Interviewer: The target is a PqqD family protein from Paracoccaceae: MMRAIVTCEFRGGIMQASIDRNAIYRASVSAIESRLGDETVLLHVVSGTYFGLDLVGSLIWSRMKIGETLGDVCVSVRDHFPSAPPGLETDVAAFMEQLIAQDLIEEIT

The starting nanobody, numbered sequentially rather than by an antibody scheme, is: QVQLVESGGGLVQAGGSLRLSCAASGFTYSIKLSAWYRQAPGKEREWVAAIDGDTGDTKYADSVKGRFTISRDNAKNTVYLQMNSLKPEDTAVYYCYVRRFMKYWGQGTQVTVSA

Co-folded model of the target and the binder:
């Protein structure tokens, strides 16, 4: 099945591969999560790096790991934080790209 | 990778001024909150000041209102803390804190205010 590929222009003028808005993701096998109150802490077991997520980041993580798409995640964020600024979807996409780059999420094939 | 580089700490006499800087790099999305915290010996880390990256709104702890000013240079992705009328009780390690989805802390910079 062909997947839609979304390309974002990156600051600095270099076109880079971006997240697939229709793809489904899961937690990387290298990522261990724990909770601190309503917020999530992630440990990448290979690198030994800890990542603290804030409340919004924890919501995004909780939805992505159960198979929500970028579009569904953005709806969930808007529902929980209705006063979010117009650039939310772009920032969520960039955050998801960071999670991929840190090997915290991976695409389901 | 995300990096926070703090600078501007040091030794200063009471009544003096210091300006702290925290340069953030490696972000591919906007920073929502930038803040300064401090921790004196034997005390818990306490919040000092914050600036909202979307609105520019600032907030201050009561102990520093009127003496400290937080500001941001969006082009440099750098947050500043201007500290005036320093008192010995301002002596602490000052930590830069930034977040948008993930939370990041600096390593801290020492501020020492002599009587």
């Amino acid at each position: 099945m062909m997947r839609a590929i979304v390309t974002c222009e990156f600051r600095g003028g270099i076109m880079q591969a971006s997240i697939d808005r229709n793809a489904i993701y899961r937690a990387s096998v290298s990522a261990i999560e724990s909770r601190l109150g309503d917020e999530t802490v992630l440990l990448h077991v290979v690198s030994g790096t800890y990542f603290g997520l804030d409340l919004v980041g924890s919501l995004i993580w909780s939805r992505m790991k159960i198979g929500e798409t970028l579009g569904d995640v953005c709806v969930s964020v808007r529902d929980h934080f209705p006063s979010a600024p117009p650039g939310l979807e772009t920032d969520v996409a960039a955050f998801m790209e960071q999670l991929i780059a840190q090997d915290l999420i991976e695409e389901i094939t | 990778q995300v990096q926070l580089v703090e600078s501007g700490g040091g030794l200063v006499q009471a009544g003096g001024s210091l300006r702290l800087s925290c340069a953030a790099s490696g972000f591919t999305y906007s920073i929502k909150l930038s803040a300064w915290y401090r921790q004196a010996p034997g005390k818990e880390r306490e919040w000092v000041a914050a600036i909202d990256g979307d609105t520019g709104d600032t907030k201050y702890a009561d102990s520093v209102k009127g003496r400290f000013t937080i500001s941001r240079d969006n082009a440099k992705n750098t947050v500043y803390l201007q500290m005036n009328s320093l008192k010995p009780e301002d002596t602490a390690v000052y930590y830069c804190y930034v977040r948008r989805f993930m939370k990041y802390w600096g390593q801290g910079t020492q501020v020492t205010v002599s009587a």

Designer: Every structure and binding outcome here is computed, with nothing measured.

Interviewer: The binder's F101, in CDR3, nestles among target V56, G57, I60, D91, V92 and F95 and hydrogen-bonds through its backbone to target D54. With F101I, would you predict a stronger or weaker binder?

Designer: Much weaker, with no reliable pose. Isoleucine is hydrophobic too, but its short, branched shape probably cannot fill the pocket as a flat ring does.

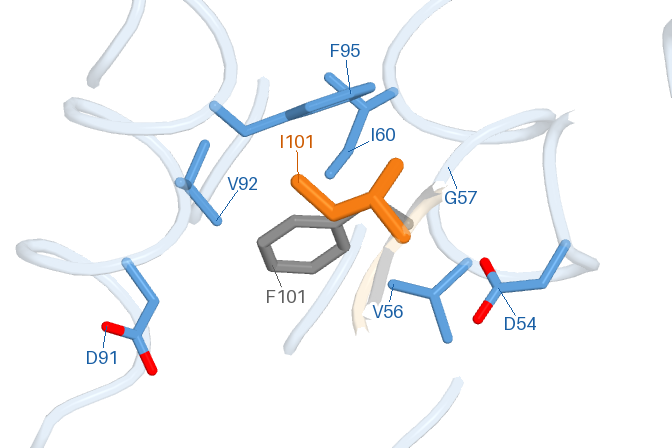
F101I overlaid on the template's pose near target I60, V92 and F95, with the old side chain gray, the new one orange and target residues blue. Each close-up shows one of several predicted models, with close polar atoms joined by dashes; the description keeps to bonds found in a majority of the models.

Interviewer: The binder's S30, in CDR1, hydrogen-bonds to target D91. Does S30R+F101S, which also replaces that ring, weaken predicted binding?

Designer: Yes, severely, and the pose is uncertain. A small, polar serine would leave the pocket largely empty, though the two mutations cannot be judged separately.

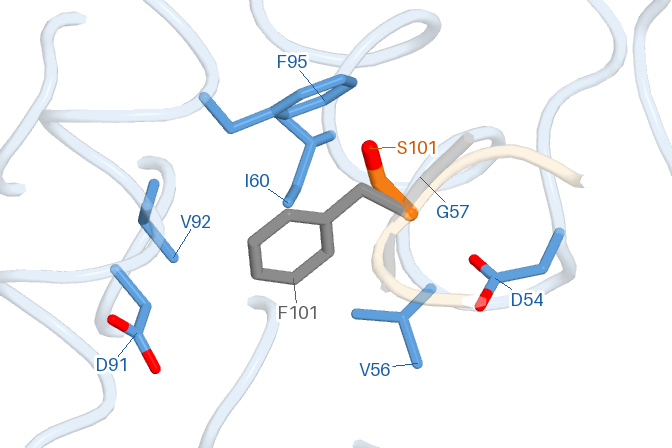
F101S overlaid on the template's pose near target V56, I60 and F95.

Interviewer: Binder Y29 lies against target D91, A94, F95 and Q98, hydrogen-bonding to the last, while binder M102 contacts target F51, L53 and F95. What does Y29H+M102L do to the modelled strength of the complex?

Designer: It weakens it, leaving no dependable pose. Histidine offers less hydrophobic surface and leucine is less flexible than methionine, so either might fit poorly around target F95.

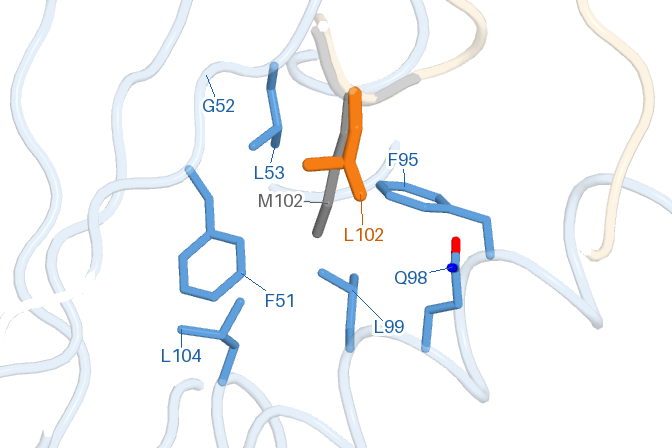
M102L beside target F51, L53 and F95.

Interviewer: Binder K103 forms a salt bridge with target E39, pairs backbones with target G52, and touches target L53 and D54. Is predicted binding impaired by K103E?

Designer: Yes, badly, and no clear pose emerges. A negative charge between the target's E39 and D54 probably turns attraction into repulsion.

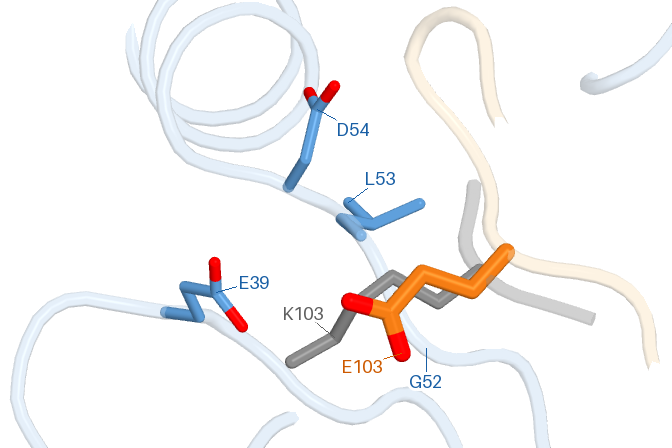
K103E beside target E39, G52 and D54.

Interviewer: Binder R100 forms a salt bridge with target D91, and binder Y104 hydrogen-bonds to target Q98. Is Y29F+R100G+F101V+Y104Q bad news for predicted binding?

Designer: Yes, it suffers greatly, with no trustworthy pose. Valine may underfill the pocket, but two tyrosine hydroxyls and a charge also disappear, so the blame cannot be assigned.

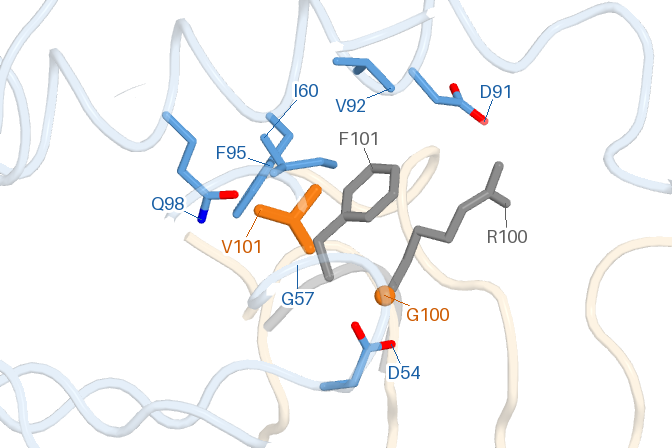
F101V and R100G overlaid on the template's pose near target D91, V92 and F95.

Interviewer: Binder T28 only grazes target A94, and K103 has its bridge to target E39. Would you expect T28Y+K103H to give a stronger or weaker binder?

Designer: Stronger, in the prediction, and it becomes the template. H103 hydrogen-bonds to target E39 and keeps the backbone pairing with target G52, so a salt bridge appears unnecessary here. Y28 still just brushes target A94, and the contacts don't explain the gain.

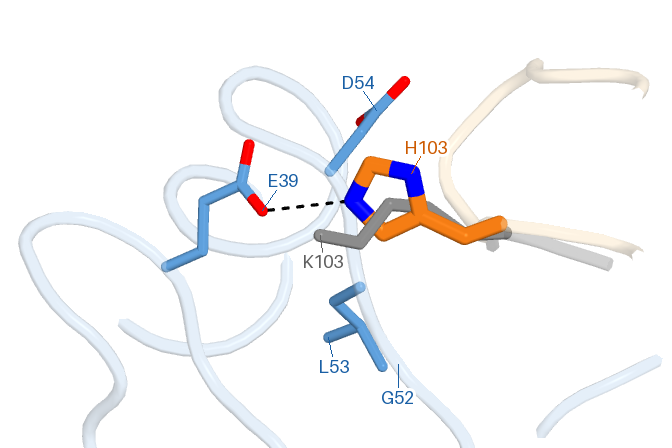
K103H beside target E39, G52 and D54.

Interviewer: Binder R99 rests against target D54 in a salt bridge. Does R99H weaken computed binding?

Designer: Yes, it does. H99 keeps only a hydrogen bond to target D54. The shorter, mostly neutral histidine probably complements that acid less well.

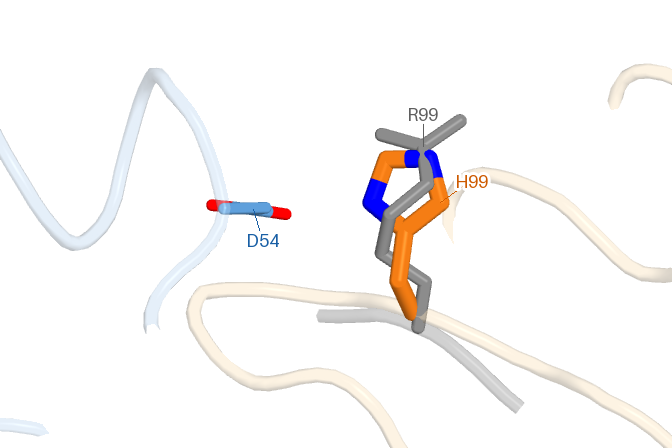
R99H beside target D54.

Interviewer: The binder's own D54, in CDR2, touches target P85. What does D54S do to predicted binding?

Designer: Nothing notable, so the template keeps aspartate. Serine makes no lasting contact with the target, suggesting that this peripheral touch contributes little.

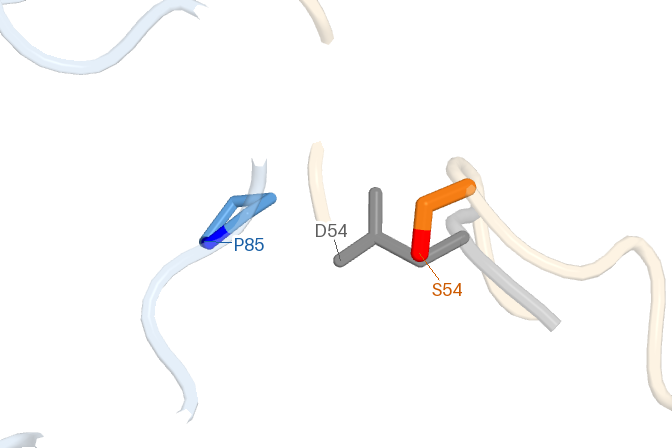
The binder's D54S near target P85.

Interviewer: Y28K+D54Q+F101Y+Y104L alters the binder's light contacts with target A94 and P85, its pocket ring and a hydrogen bond to target Q98. Is modelled binding impaired?

Designer: Yes, heavily, and the pose is unresolved. Tyrosine may push a hydroxyl into a snug, hydrophobic space, but the other three mutations could contribute.

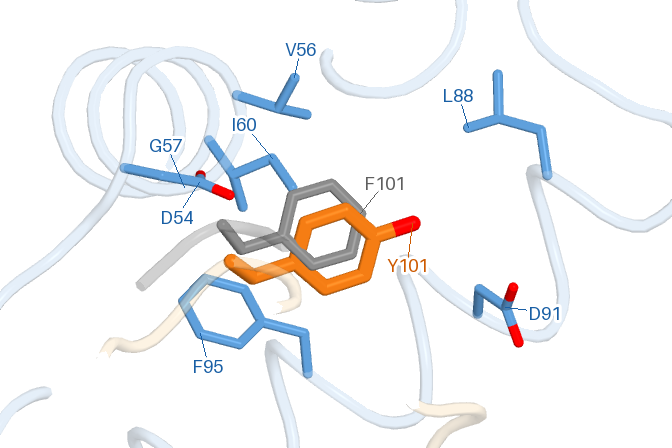
F101Y among target V56, I60, L88 and F95.

Interviewer: Binder Y28 skims target A94, while Y29 covers target A94, F95 and Q98. Is Y28D+Y29R bad news for predicted binding?

Designer: Yes, it falls. D28 hardly reaches target A94, and R29 contacts target T90 and forms a salt bridge with target D91. The pose shifts, and binder S30 loses its hydrogen bond. The new charge pair seemingly cannot replace the aromatic packing.

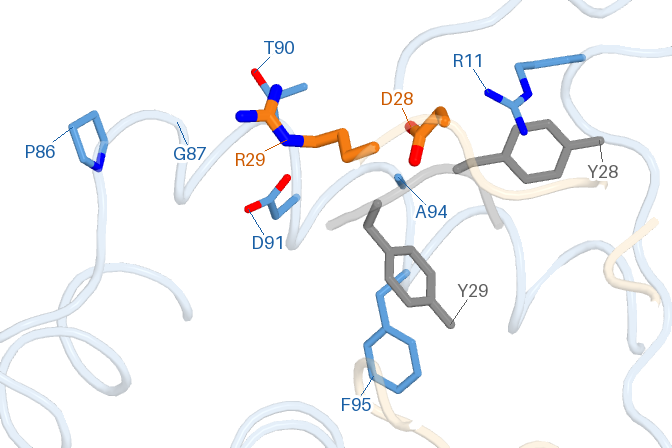
Y28D and Y29R near target T90, D91 and A94.

Interviewer: Y29R+F101W replaces both binder rings that touch target F95. Would you call the modelled result stronger or weaker?

Designer: Far weaker. R29 bridges to target D91 and reaches target P85 and P86. W101 stays in the pocket, gaining target L88 but losing G57. The binder shifts, breaking its S30 hydrogen bond and the contact of its M102 with target F51. Tryptophan may be too bulky, although R29 also accompanied a shift without it.

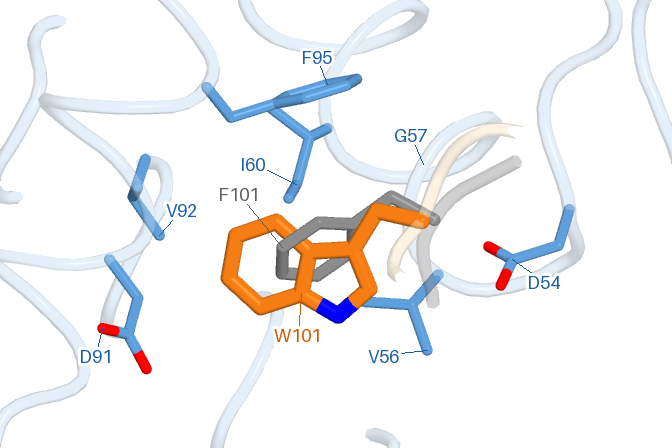
F101W among target V56, I60, V92 and F95.

Interviewer: With binder R100 paired to target D91 and F101 in the pocket, does R100Y+F101M weaken predicted binding?

Designer: Yes, sharply. Y100 hydrogen-bonds to target D91, and M101 keeps the pocket contacts except target G57. The pose moves, bringing binder H103 against target L53 and costing binder S30 its hydrogen bond. Methionine may reach the same walls without bracing them like a rigid ring, though its effect isn't isolated.

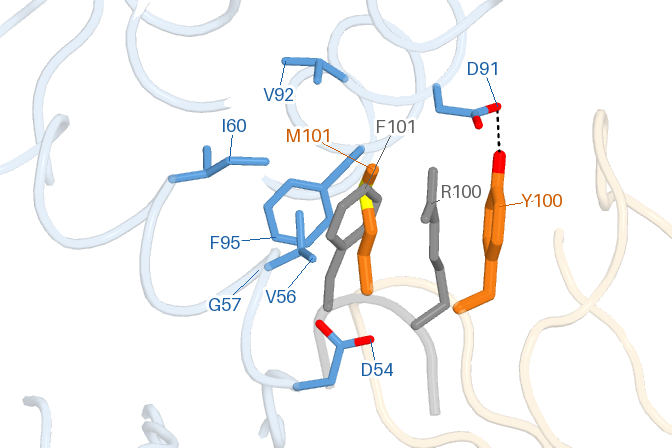
F101M and R100Y near target I60, D91 and F95.

Interviewer: What does R100D alone, at that salt bridge to target D91, do to the complex's computed strength?

Designer: It weakens it greatly, with no convincing pose. The aspartate is probably repelled by the target's D91 and D54.

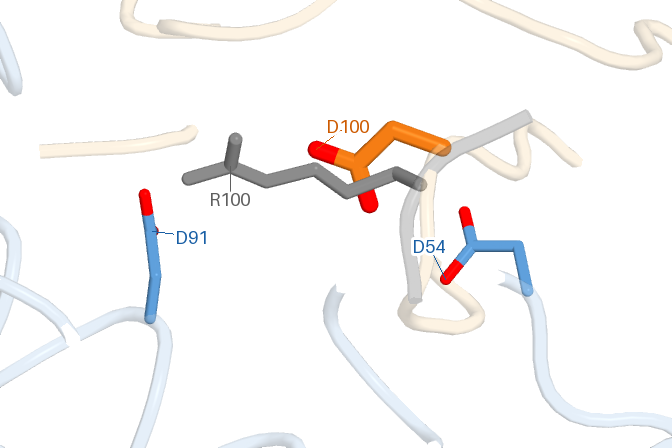
R100D near target D54 and D91.

Interviewer: Is predicted binding impaired by S30P, at the binder serine that hydrogen-bonds to target D91?

Designer: Not at all; it's greatly enhanced, and this becomes the template. P30 rests against target D91 without that bond. Binder Y28 now settles onto target A94 and E97 and makes a backbone hydrogen bond to target Q98. Proline restricts the backbone, so it plausibly holds CDR1 in a shape that seats the tyrosine.

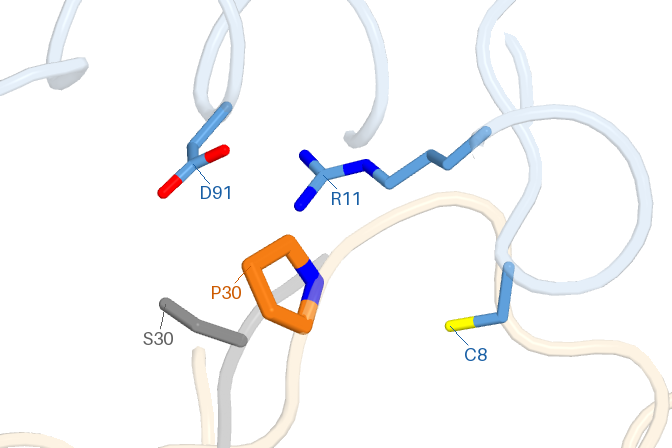
S30P near target C8, R11 and D91.

Interviewer: The binder's D52, G53 and D57, in CDR2, have no stable target contacts, while its R100 pairs with target D91. Is D52E+G53N+D57E+R100N bad news for predicted binding?

Designer: No, it rises, and all four carry forward. The CDR2 trio still makes no steady contact, and N100 only brushes target D54. Binder Y28 gains target A101, while binder Y29 loses its hydrogen bond to target Q98. No single mutation can be credited, but the salt bridge looks dispensable here, which suggests R100D suffered mainly from its negative charge.

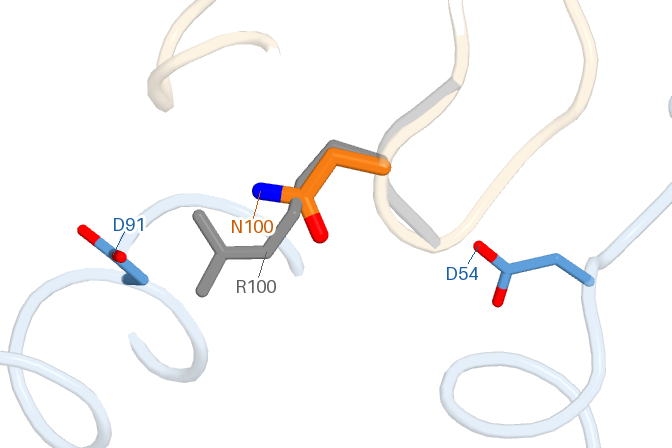
R100N near target D54 and D91.

Interviewer: Binder Y28 now lies along target A94, E97, Q98 and A101, and binder H103 hydrogen-bonds to target E39. Would you predict a stronger or weaker binder with Y28R+H103K?

Designer: Much weaker, without a credible pose. Lysine at 103 was compatible with the starting pose, so losing the tyrosine's broad contact is the likelier cause, though that remains an inference.

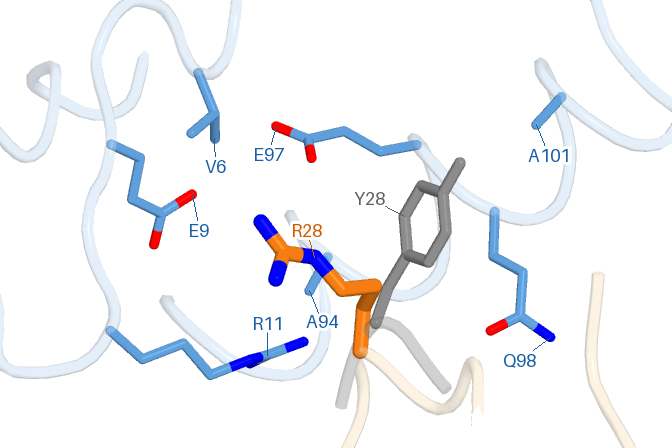
Y28R overlaid on the template's pose near target A94, E97, Q98 and A101.

Interviewer: Which design comes out best overall?

Designer: The one carrying T28Y+S30P+D52E+G53N+D57E+R100N+K103H, with a confidently modelled interface and predicted binding far above the start: QVQLVESGGGLVQAGGSLRLSCAASGFYYPIKLSAWYRQAPGKEREWVAAIENDTGETKYADSVKGRFTISRDNAKNTVYLQMNSLKPEDTAVYYCYVRNFMHYWGQGTQVTVSA

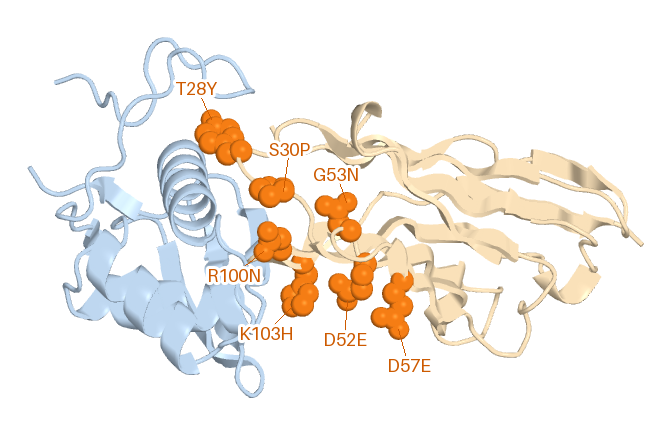
The whole final complex, with the target pale blue, the binder pale orange and side chains that differ from the start as orange spheres.

Interviewer: What does this target want from a binder?

Designer: The predictions favor phenylalanine at binder position 101, filling the pocket around target V56, I60, V92 and F95, with M102 alongside on target F51 and L53. Backbone hydrogen bonds from those CDR3 neighbors at 101 and 103 reach target D54 and G52. The predictions also favor arginine at 99 beside target D54, a hydrogen-bond donor such as histidine at 103 for target E39, and tyrosine at 104 for target Q98. In CDR1, they favor tyrosines at 28 and 29 along the target's helix, followed by proline at 30.

They disfavor acids at binder positions 100 and 103, and every design replacing F101 or putting a charge at 28 or 29 is predicted to bind worse. Well-seated rings appear to matter more than a salt bridge to target D91.